# A nanobody at the tryptophan of a TetR family regulator

A tryptophan near the start of the chain gave this site its character. It lay on a helical surface of a TetR family transcriptional regulator from Streptosporangiaceae, possibly a single domain of the protein, and the binder was a nanobody. Every structure and outcome described here was computed, and none was measured.

Target: MVEDHDPLAWLGALLMTAYEVLGKLMGRLPVPISLPIPEGPDGPDAVEAITRARAALRDQPMDDITRSMIDRMCLEWLTVLDLGAMVRLAGAEEWRLEAMSYGINRCFALAEVVGPRLEE

Starting nanobody: QVQLQESGGGLVQAGGSLRLSCAASGNTSNINFMGWYRQAPGKEREFVAAIGNKGFAAYADSVKGRFTISRDNAKNTVYLQMNSLKPEDTAVYYCASGIPPYWGQGTQVTVSS

Backbone model:
Amino acid sequence: MVEDHDPLAWLGALLMTAYEVLGKLMGRLPVPISLPIPEGPDGPDAVEAITRARAALRDQPMDDITRSMIDRMCLEWLTVLDLGAMVRLAGAEEWRLEAMSYGINRCFALAEVVGPRLEE
Amino acid sequence: QVQLQESGGGLVQAGGSLRLSCAASGNTSNINFMGWYRQAPGKEREFVAAIGNKGFAAYADSVKGRFTISRDNAKNTVYLQMNSLKPEDTAVYYCASGIPPYWGQGTQVTVSS
Repeated sequence: MVEDHDPLAWLGALLMTAYEVLGKLMGRLPVPISLPIPEGPDGPDAVEAITRARAALRDQPMDDITRSMIDRMCLEWLTVLDLGAMVRLAGAEEWRLEAMSYGINRCFALAEVVGPRLEE
Repeated sequence: QVQLQESGGGLVQAGGSLRLSCAASGNTSNINFMGWYRQAPGKEREFVAAIGNKGFAAYADSVKGRFTISRDNAKNTVYLQMNSLKPEDTAVYYCASGIPPYWGQGTQVTVSS
């Protein structure tokens, strides 16, 4: 049965790809922001890292639109993480998994737009 | 419903390469993610690689650097280029689409030492 596999495995992997992409974009800001890479589920606190990065993002000497897109990526990422936590606690309801997939896809869509805007 | 057709499996020597293909047909308008799982005899099905419709990909640690997933959105087709194959890569490879996933029938990959 298709439900005897772990759908969170590939969603979790894609969410980590989105985190790595966000970190690359943060490193290309006018004042680079370091986003530490978690080493699996027990690695550095990604929520704390993104929260600190968002605070530093507000002071960047850059246009408001691009800053807002990066901030939106941060919020989308955190929202997907919370949905994943709820899947673990309350069960893998289909709408939660779908919402996670759309949120990850929005992170990727934002990255595709932001990347060119950060080119020098 | 979505129908998935895998191809490209076969027998290959260790160190060799294979390219798997998976074509999606039917109601394909909302496929955000496609990917590959594999299952060796007596083992649980495991994640191999996944790719979104914007081209961003994720890989299991065991295949990073050796496998590359890619996607042709116009053809609704996903590819898995498998290089530097090892005997432990021997498995049935299943294409998966969406969440919850629709599954293909699987294609056998056998890597001989």

Residues are numbered sequentially along each chain, without antibody numbering. The target's W10 met the binder's framework residues Y37 and F47, A50 of CDR2, and A96 and I99 of CDR3. Elsewhere, CDR2 reached the target's V21, F108 and E112. Each mutant was compared with the parent, the best design up to that point.

## P101I

With P101I in CDR3, the binder was predicted to bind less tightly. The proline had rested against the target's H5, and the mutant could not be placed reliably. Proline's rigidity may have helped shape the loop.

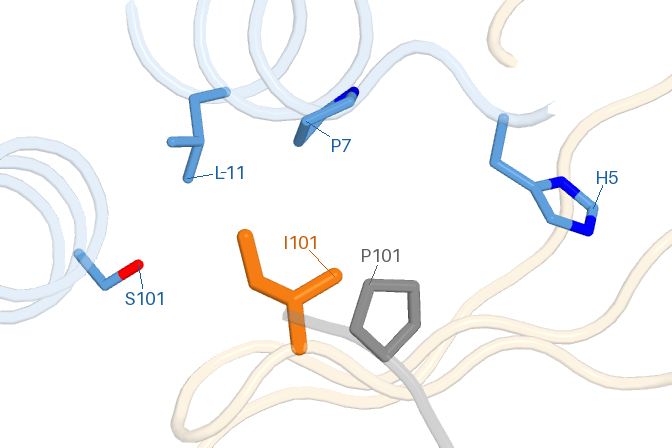
P101I near the target's H5, P7, L11 and S101, with the old side chain gray, the new one orange and target residues blue. Here and below, any dashes link polar atoms that lie close in one sampled model; the discussion ignores those that don't recur across predictions.

## G35E

The computed verdict on G35E in CDR1 was strongly destabilizing for binding. Glycine had only grazed the target's W10, and no dependable complex emerged with glutamate. There was probably little room for a charged side chain beside the indole.

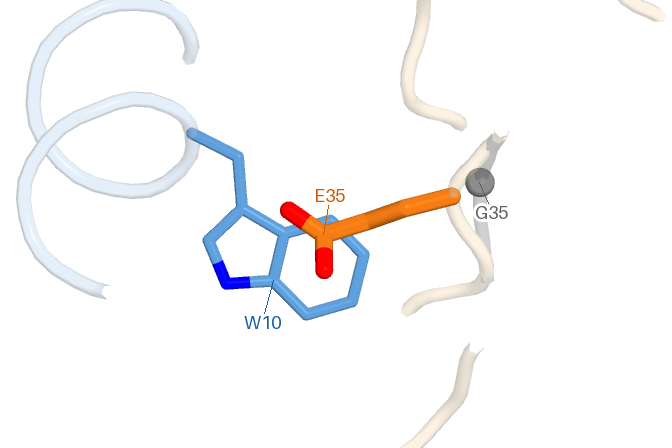
G35E overlaid on the parent's pose, beside the target's W10.

## G52H

Against the target, G52H in CDR2 made for a better predicted binder. Glycine had made no lasting contact, whereas histidine hydrogen-bonded to the target's N105 and lay against both N105 and F108. A flat, polar ring seemed well suited to an amide beside an aromatic group. The binder's E44 also gained a hydrogen bond to the target's H5, and this mutant became the parent.

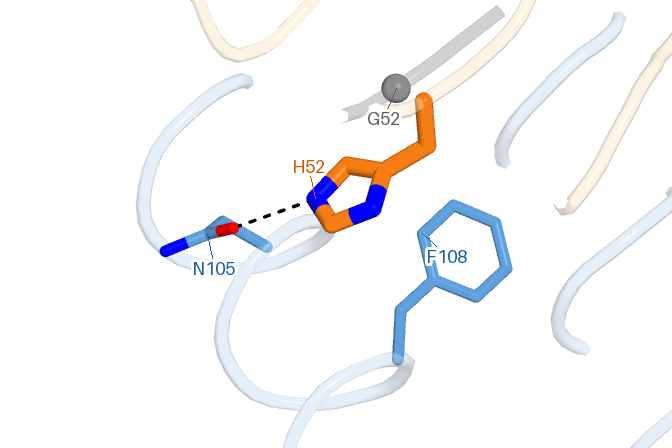
G52H with the target's N105 and F108.

## H52N

With H52N, the modelled binding was much weaker. Asparagine kept the hydrogen bond to the target's N105 but lost the ring's packing against N105 and F108, and the binder's E44 let go of the target's H5. The hydrogen bond alone was apparently insufficient.

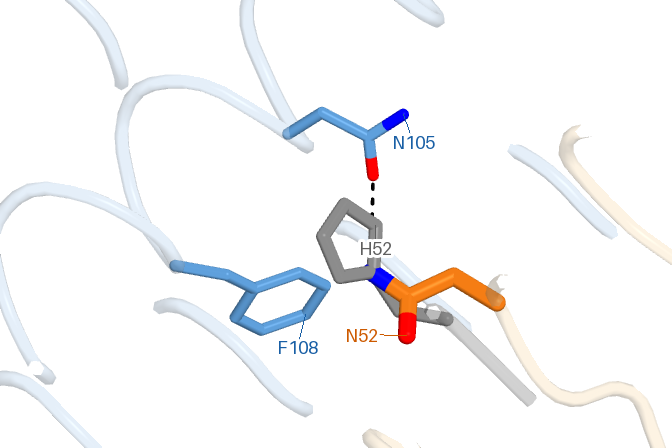
H52N with the target's N105 and F108.

## M34Y and H52I

Together, M34Y and H52I were predicted to destabilize binding severely, and the complex was left unresolved. M34 in CDR1 had only brushed the target's W10, while isoleucine could not reproduce histidine's hydrogen bond to the target's N105. Either change could have been responsible.

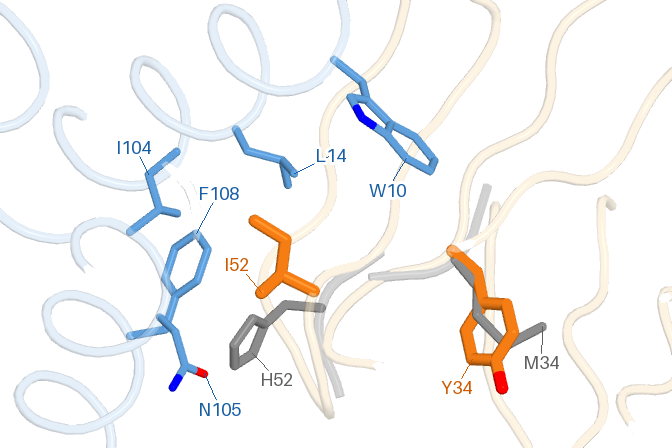
M34Y and H52I overlaid on the parent's pose, near the target's W10, N105 and F108.

## H52L

H52L made for a far worse binder in the prediction, with no trustworthy placement. Leucine offered bulk, but neither a flat face for the target's F108 nor a polar atom for N105. Taken with the asparagine mutant, this suggested that histidine's value lay in supplying both.

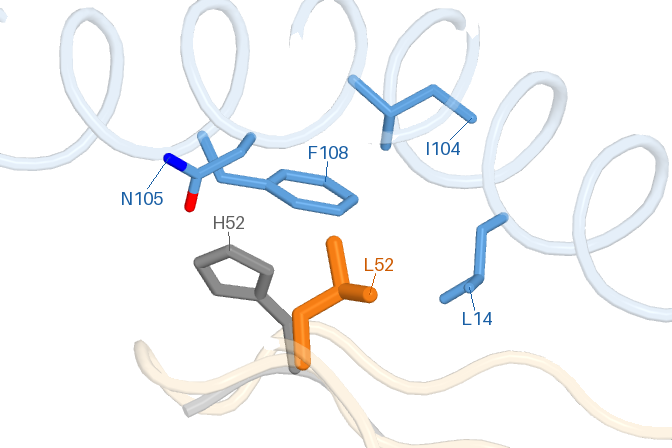
H52L overlaid on the parent's pose, near the target's N105 and F108.

## K54P and S97E

With K54P and S97E, the binder was expected to bind much less tightly. K54 in CDR2 had lain along the target's A109 and E112, while proline scarcely reached E112. Position 97 in CDR3 only skimmed the target's W10 before and after. Removing a positive charge near E112 may have hurt, but the changes were not tested separately.

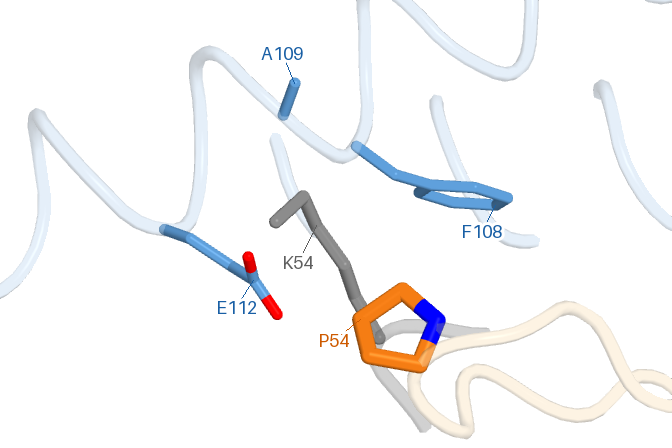
K54P with the target's F108, A109 and E112.

## F56I

F56I in CDR2 was computed to be highly unfavorable for binding. Phenylalanine had spanned the target's V21 and F108, and the isoleucine mutant found no convincing position. A shorter, branched side chain probably could not cover that patch, despite being hydrophobic.

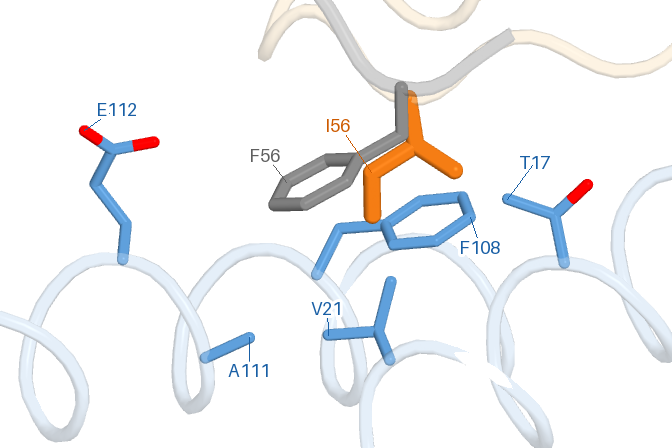
F56I overlaid on the parent's pose, near the target's V21, F108 and E112.

## F33G and H52N

The pairing of F33G and H52N made for a much poorer predicted binder. F33 in CDR1 had contacted the target's L14, S101 and I104. H52N alone had been costly but still gave a defined complex, whereas this mutant did not, hinting that position 33 needed a side chain.

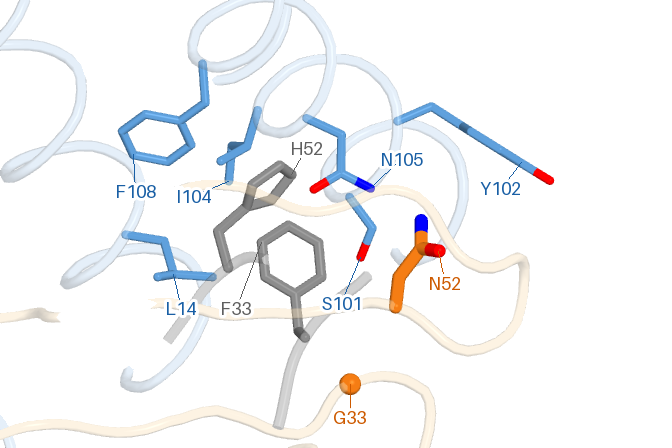
F33G and H52N near the target's L14, S101, I104, N105 and F108.

## F56Y and I99T

With F56Y and I99T, the binder was predicted to bind more tightly. Tyrosine preserved the ring's contacts with the target's V21 and F108 and added a hydrogen bond to E112, which the binder's K54 no longer touched. In CDR3, threonine retained the target's L97 but gave up isoleucine's contacts with W10, L11 and S101.

The new hydrogen bond was a plausible source of the gain, although neither change was isolated. The binder's E44 lost its bond to the target's H5, so that link seemed dispensable. Both changes passed into the parent.

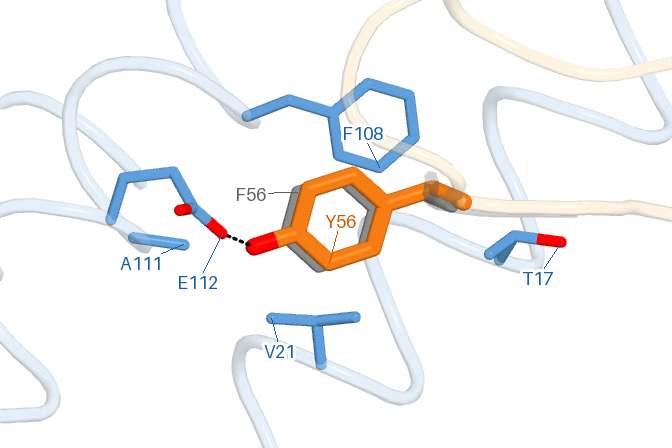
F56Y with the target's V21, F108 and E112.

## Y56E

The modelled effect of Y56E on binding was sharply destabilizing, and the binder's position became uncertain. Glutamate removed the ring from the target's V21 and F108 and probably brought a like charge close to E112.

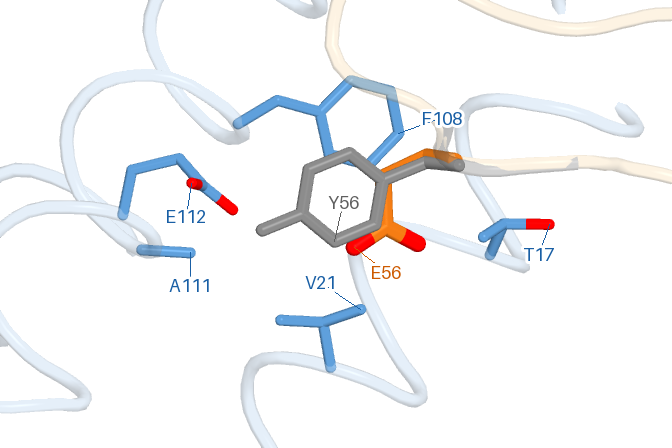
Y56E overlaid on the parent's pose, near the target's V21, F108 and E112.

## Y56R

Y56R made for a far worse predicted binder, again without a reliable complex. Arginine could in principle have paired with the target's E112, but it lacked tyrosine's aromatic ring. Neither charge nor an aliphatic side chain had replaced that ring, which pointed to aromatic packing as the main requirement.

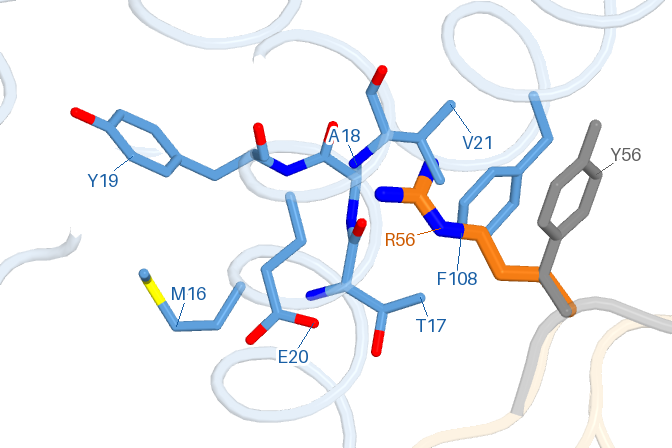
Y56R overlaid on the parent's pose, near the target's T17, E20, V21 and F108.

## G98F and P100G

With G98F and P100G in CDR3, the computed binding was weaker. Where glycine had hardly met the target's W10, phenylalanine touched P7, W10, L11, L97 and S101. However, position 100 lost the target's E94, and the binder's T99 lost L97. A broader hydrophobic contact thus did not guarantee a gain, perhaps because removing proline loosened the loop.

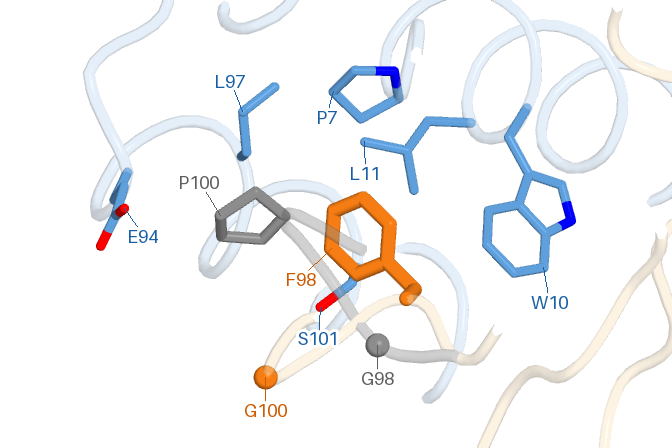
G98F and P100G with the target's P7, W10, L11, E94, L97 and S101.

## F33Q

F33Q was predicted to stabilize binding greatly. Glutamine kept phenylalanine's contacts with the target's W10 and L14, gave up I104 and F108, and hydrogen-bonded to S101. The binder's N32 also bonded to that serine, and its K54 settled against the target's F108 and A109. Glutamine probably suited this mixed surface because its methylenes could pack while its amide satisfied a hydroxyl. The change was carried forward.

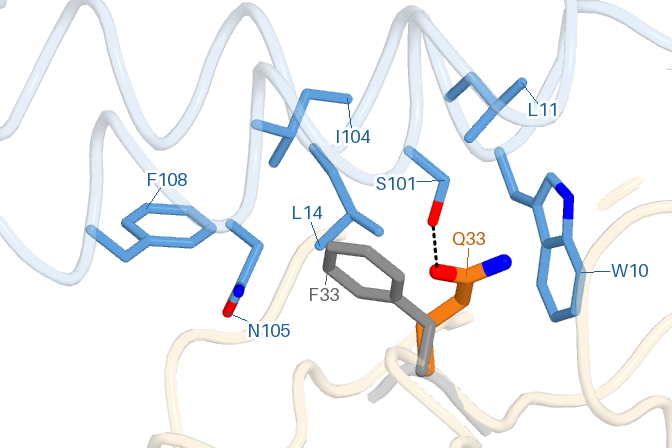
F33Q with the target's W10, L14, S101, I104 and F108.

## A58W

Against the target, A58W in CDR2 made for a much worse modelled binder, which could not be positioned with confidence. Alanine had fitted against the target's A13 and L14, where an indole probably had no room.

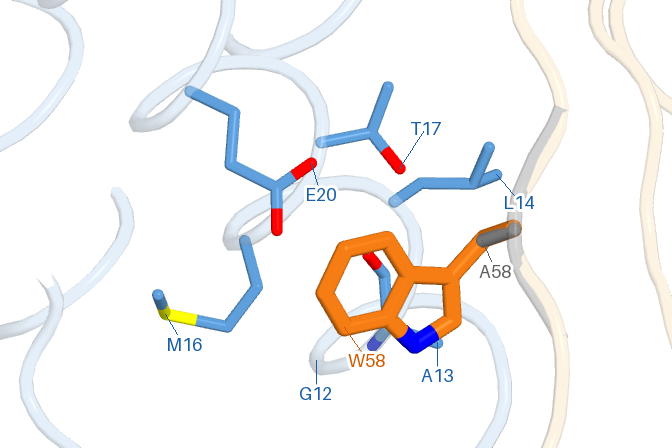
A58W overlaid on the parent's pose, near the target's A13, L14 and T17.

## N53H

With N53H in CDR2, the binder was expected to bind about as tightly as before. Histidine turned a glancing contact with the target's N105 into a hydrogen bond, but that bond may merely have replaced one to water. The parent was retained.

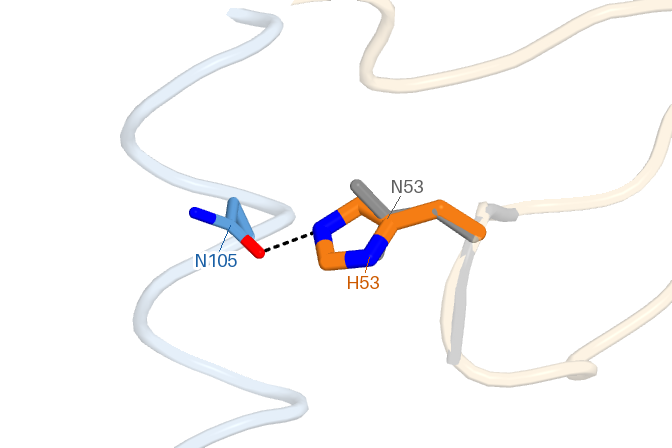
N53H with the target's N105.

## N53Q

N53Q was essentially neutral for predicted binding and was not adopted. Like asparagine, glutamine only brushed the target's N105, consistent with a tolerant position at the interface's edge.

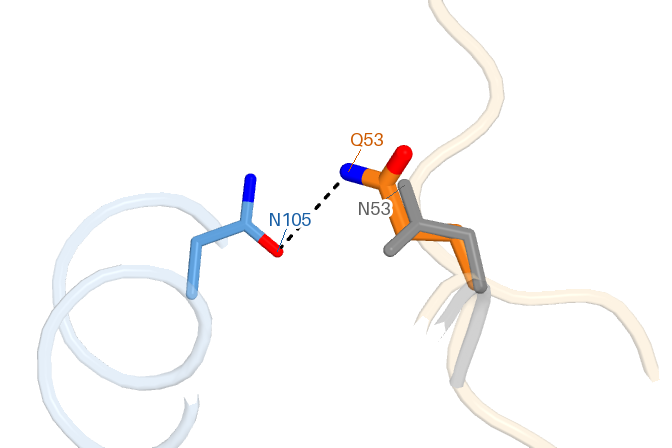
N53Q with the target's N105.

## H52V and Y56I

H52V and Y56I made for a far poorer computed binder, with no credible complex. The pair removed both rings from the target's F108, along with the groups that bonded to N105 and E112. The result agreed with earlier aliphatic changes at these positions, though each one's share was unknown.

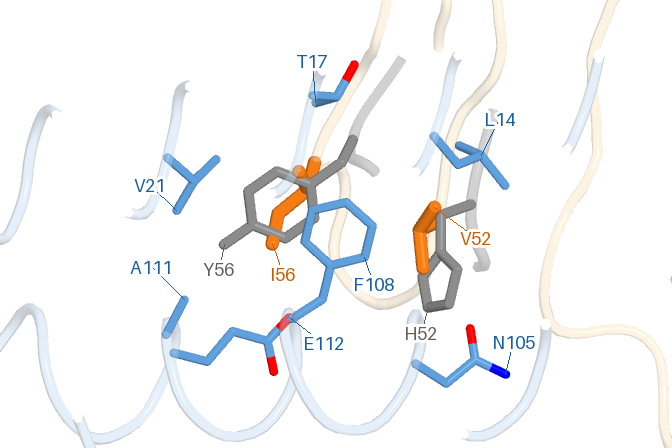
H52V and Y56I near the target's V21, N105, F108 and E112.

## A58I

With A58I, predicted binding was much weaker and the binder's placement doubtful. Isoleucine, like tryptophan, was presumably too large for the space against the target's A13 and L14. It may also have disturbed the neighboring backbone hydrogen bond from the binder's A57 to the target's T17.

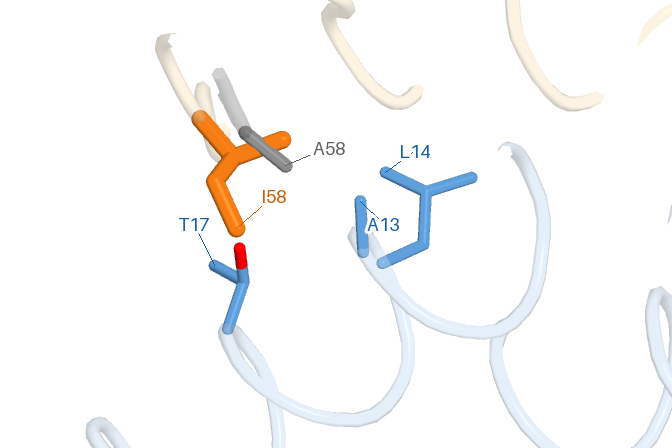
A58I near the target's A13, L14 and T17.

## What the target wanted

The best design carried F33Q, G52H, F56Y and I99T. It was predicted to bind far better than the starting nanobody, through a confidently modelled interface.

Final nanobody: QVQLQESGGGLVQAGGSLRLSCAASGNTSNINQMGWYRQAPGKEREFVAAIHNKGYAAYADSVKGRFTISRDNAKNTVYLQMNSLKPEDTAVYYCASGTPPYWGQGTQVTVSS

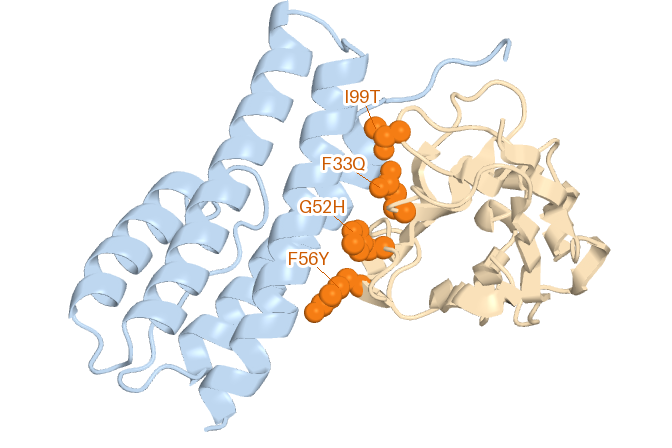
The final complex, with the target pale blue, the binder pale orange and the changed side chains as orange spheres.

The predictions favored side chains that combined packing with a hydrogen bond. On the binder, these were glutamine at 33 for the target's L14 and S101, histidine at 52 for N105 and F108, and tyrosine at 56 for V21, F108 and E112. The target's W10 remained surrounded by the binder's Q33, Y37, F47, A50, A96 and P101, although most of those positions were never varied.

The models also favored keeping glycine at the binder's position 35, alanine at 58 and proline at 101, and less certainly lysine at 54 and proline at 100. Position 53 tolerated the polar replacements tried. The changes to avoid, by these predictions, were added bulk at 58, an acidic side chain at 35, and loss of the ring at 52 or 56.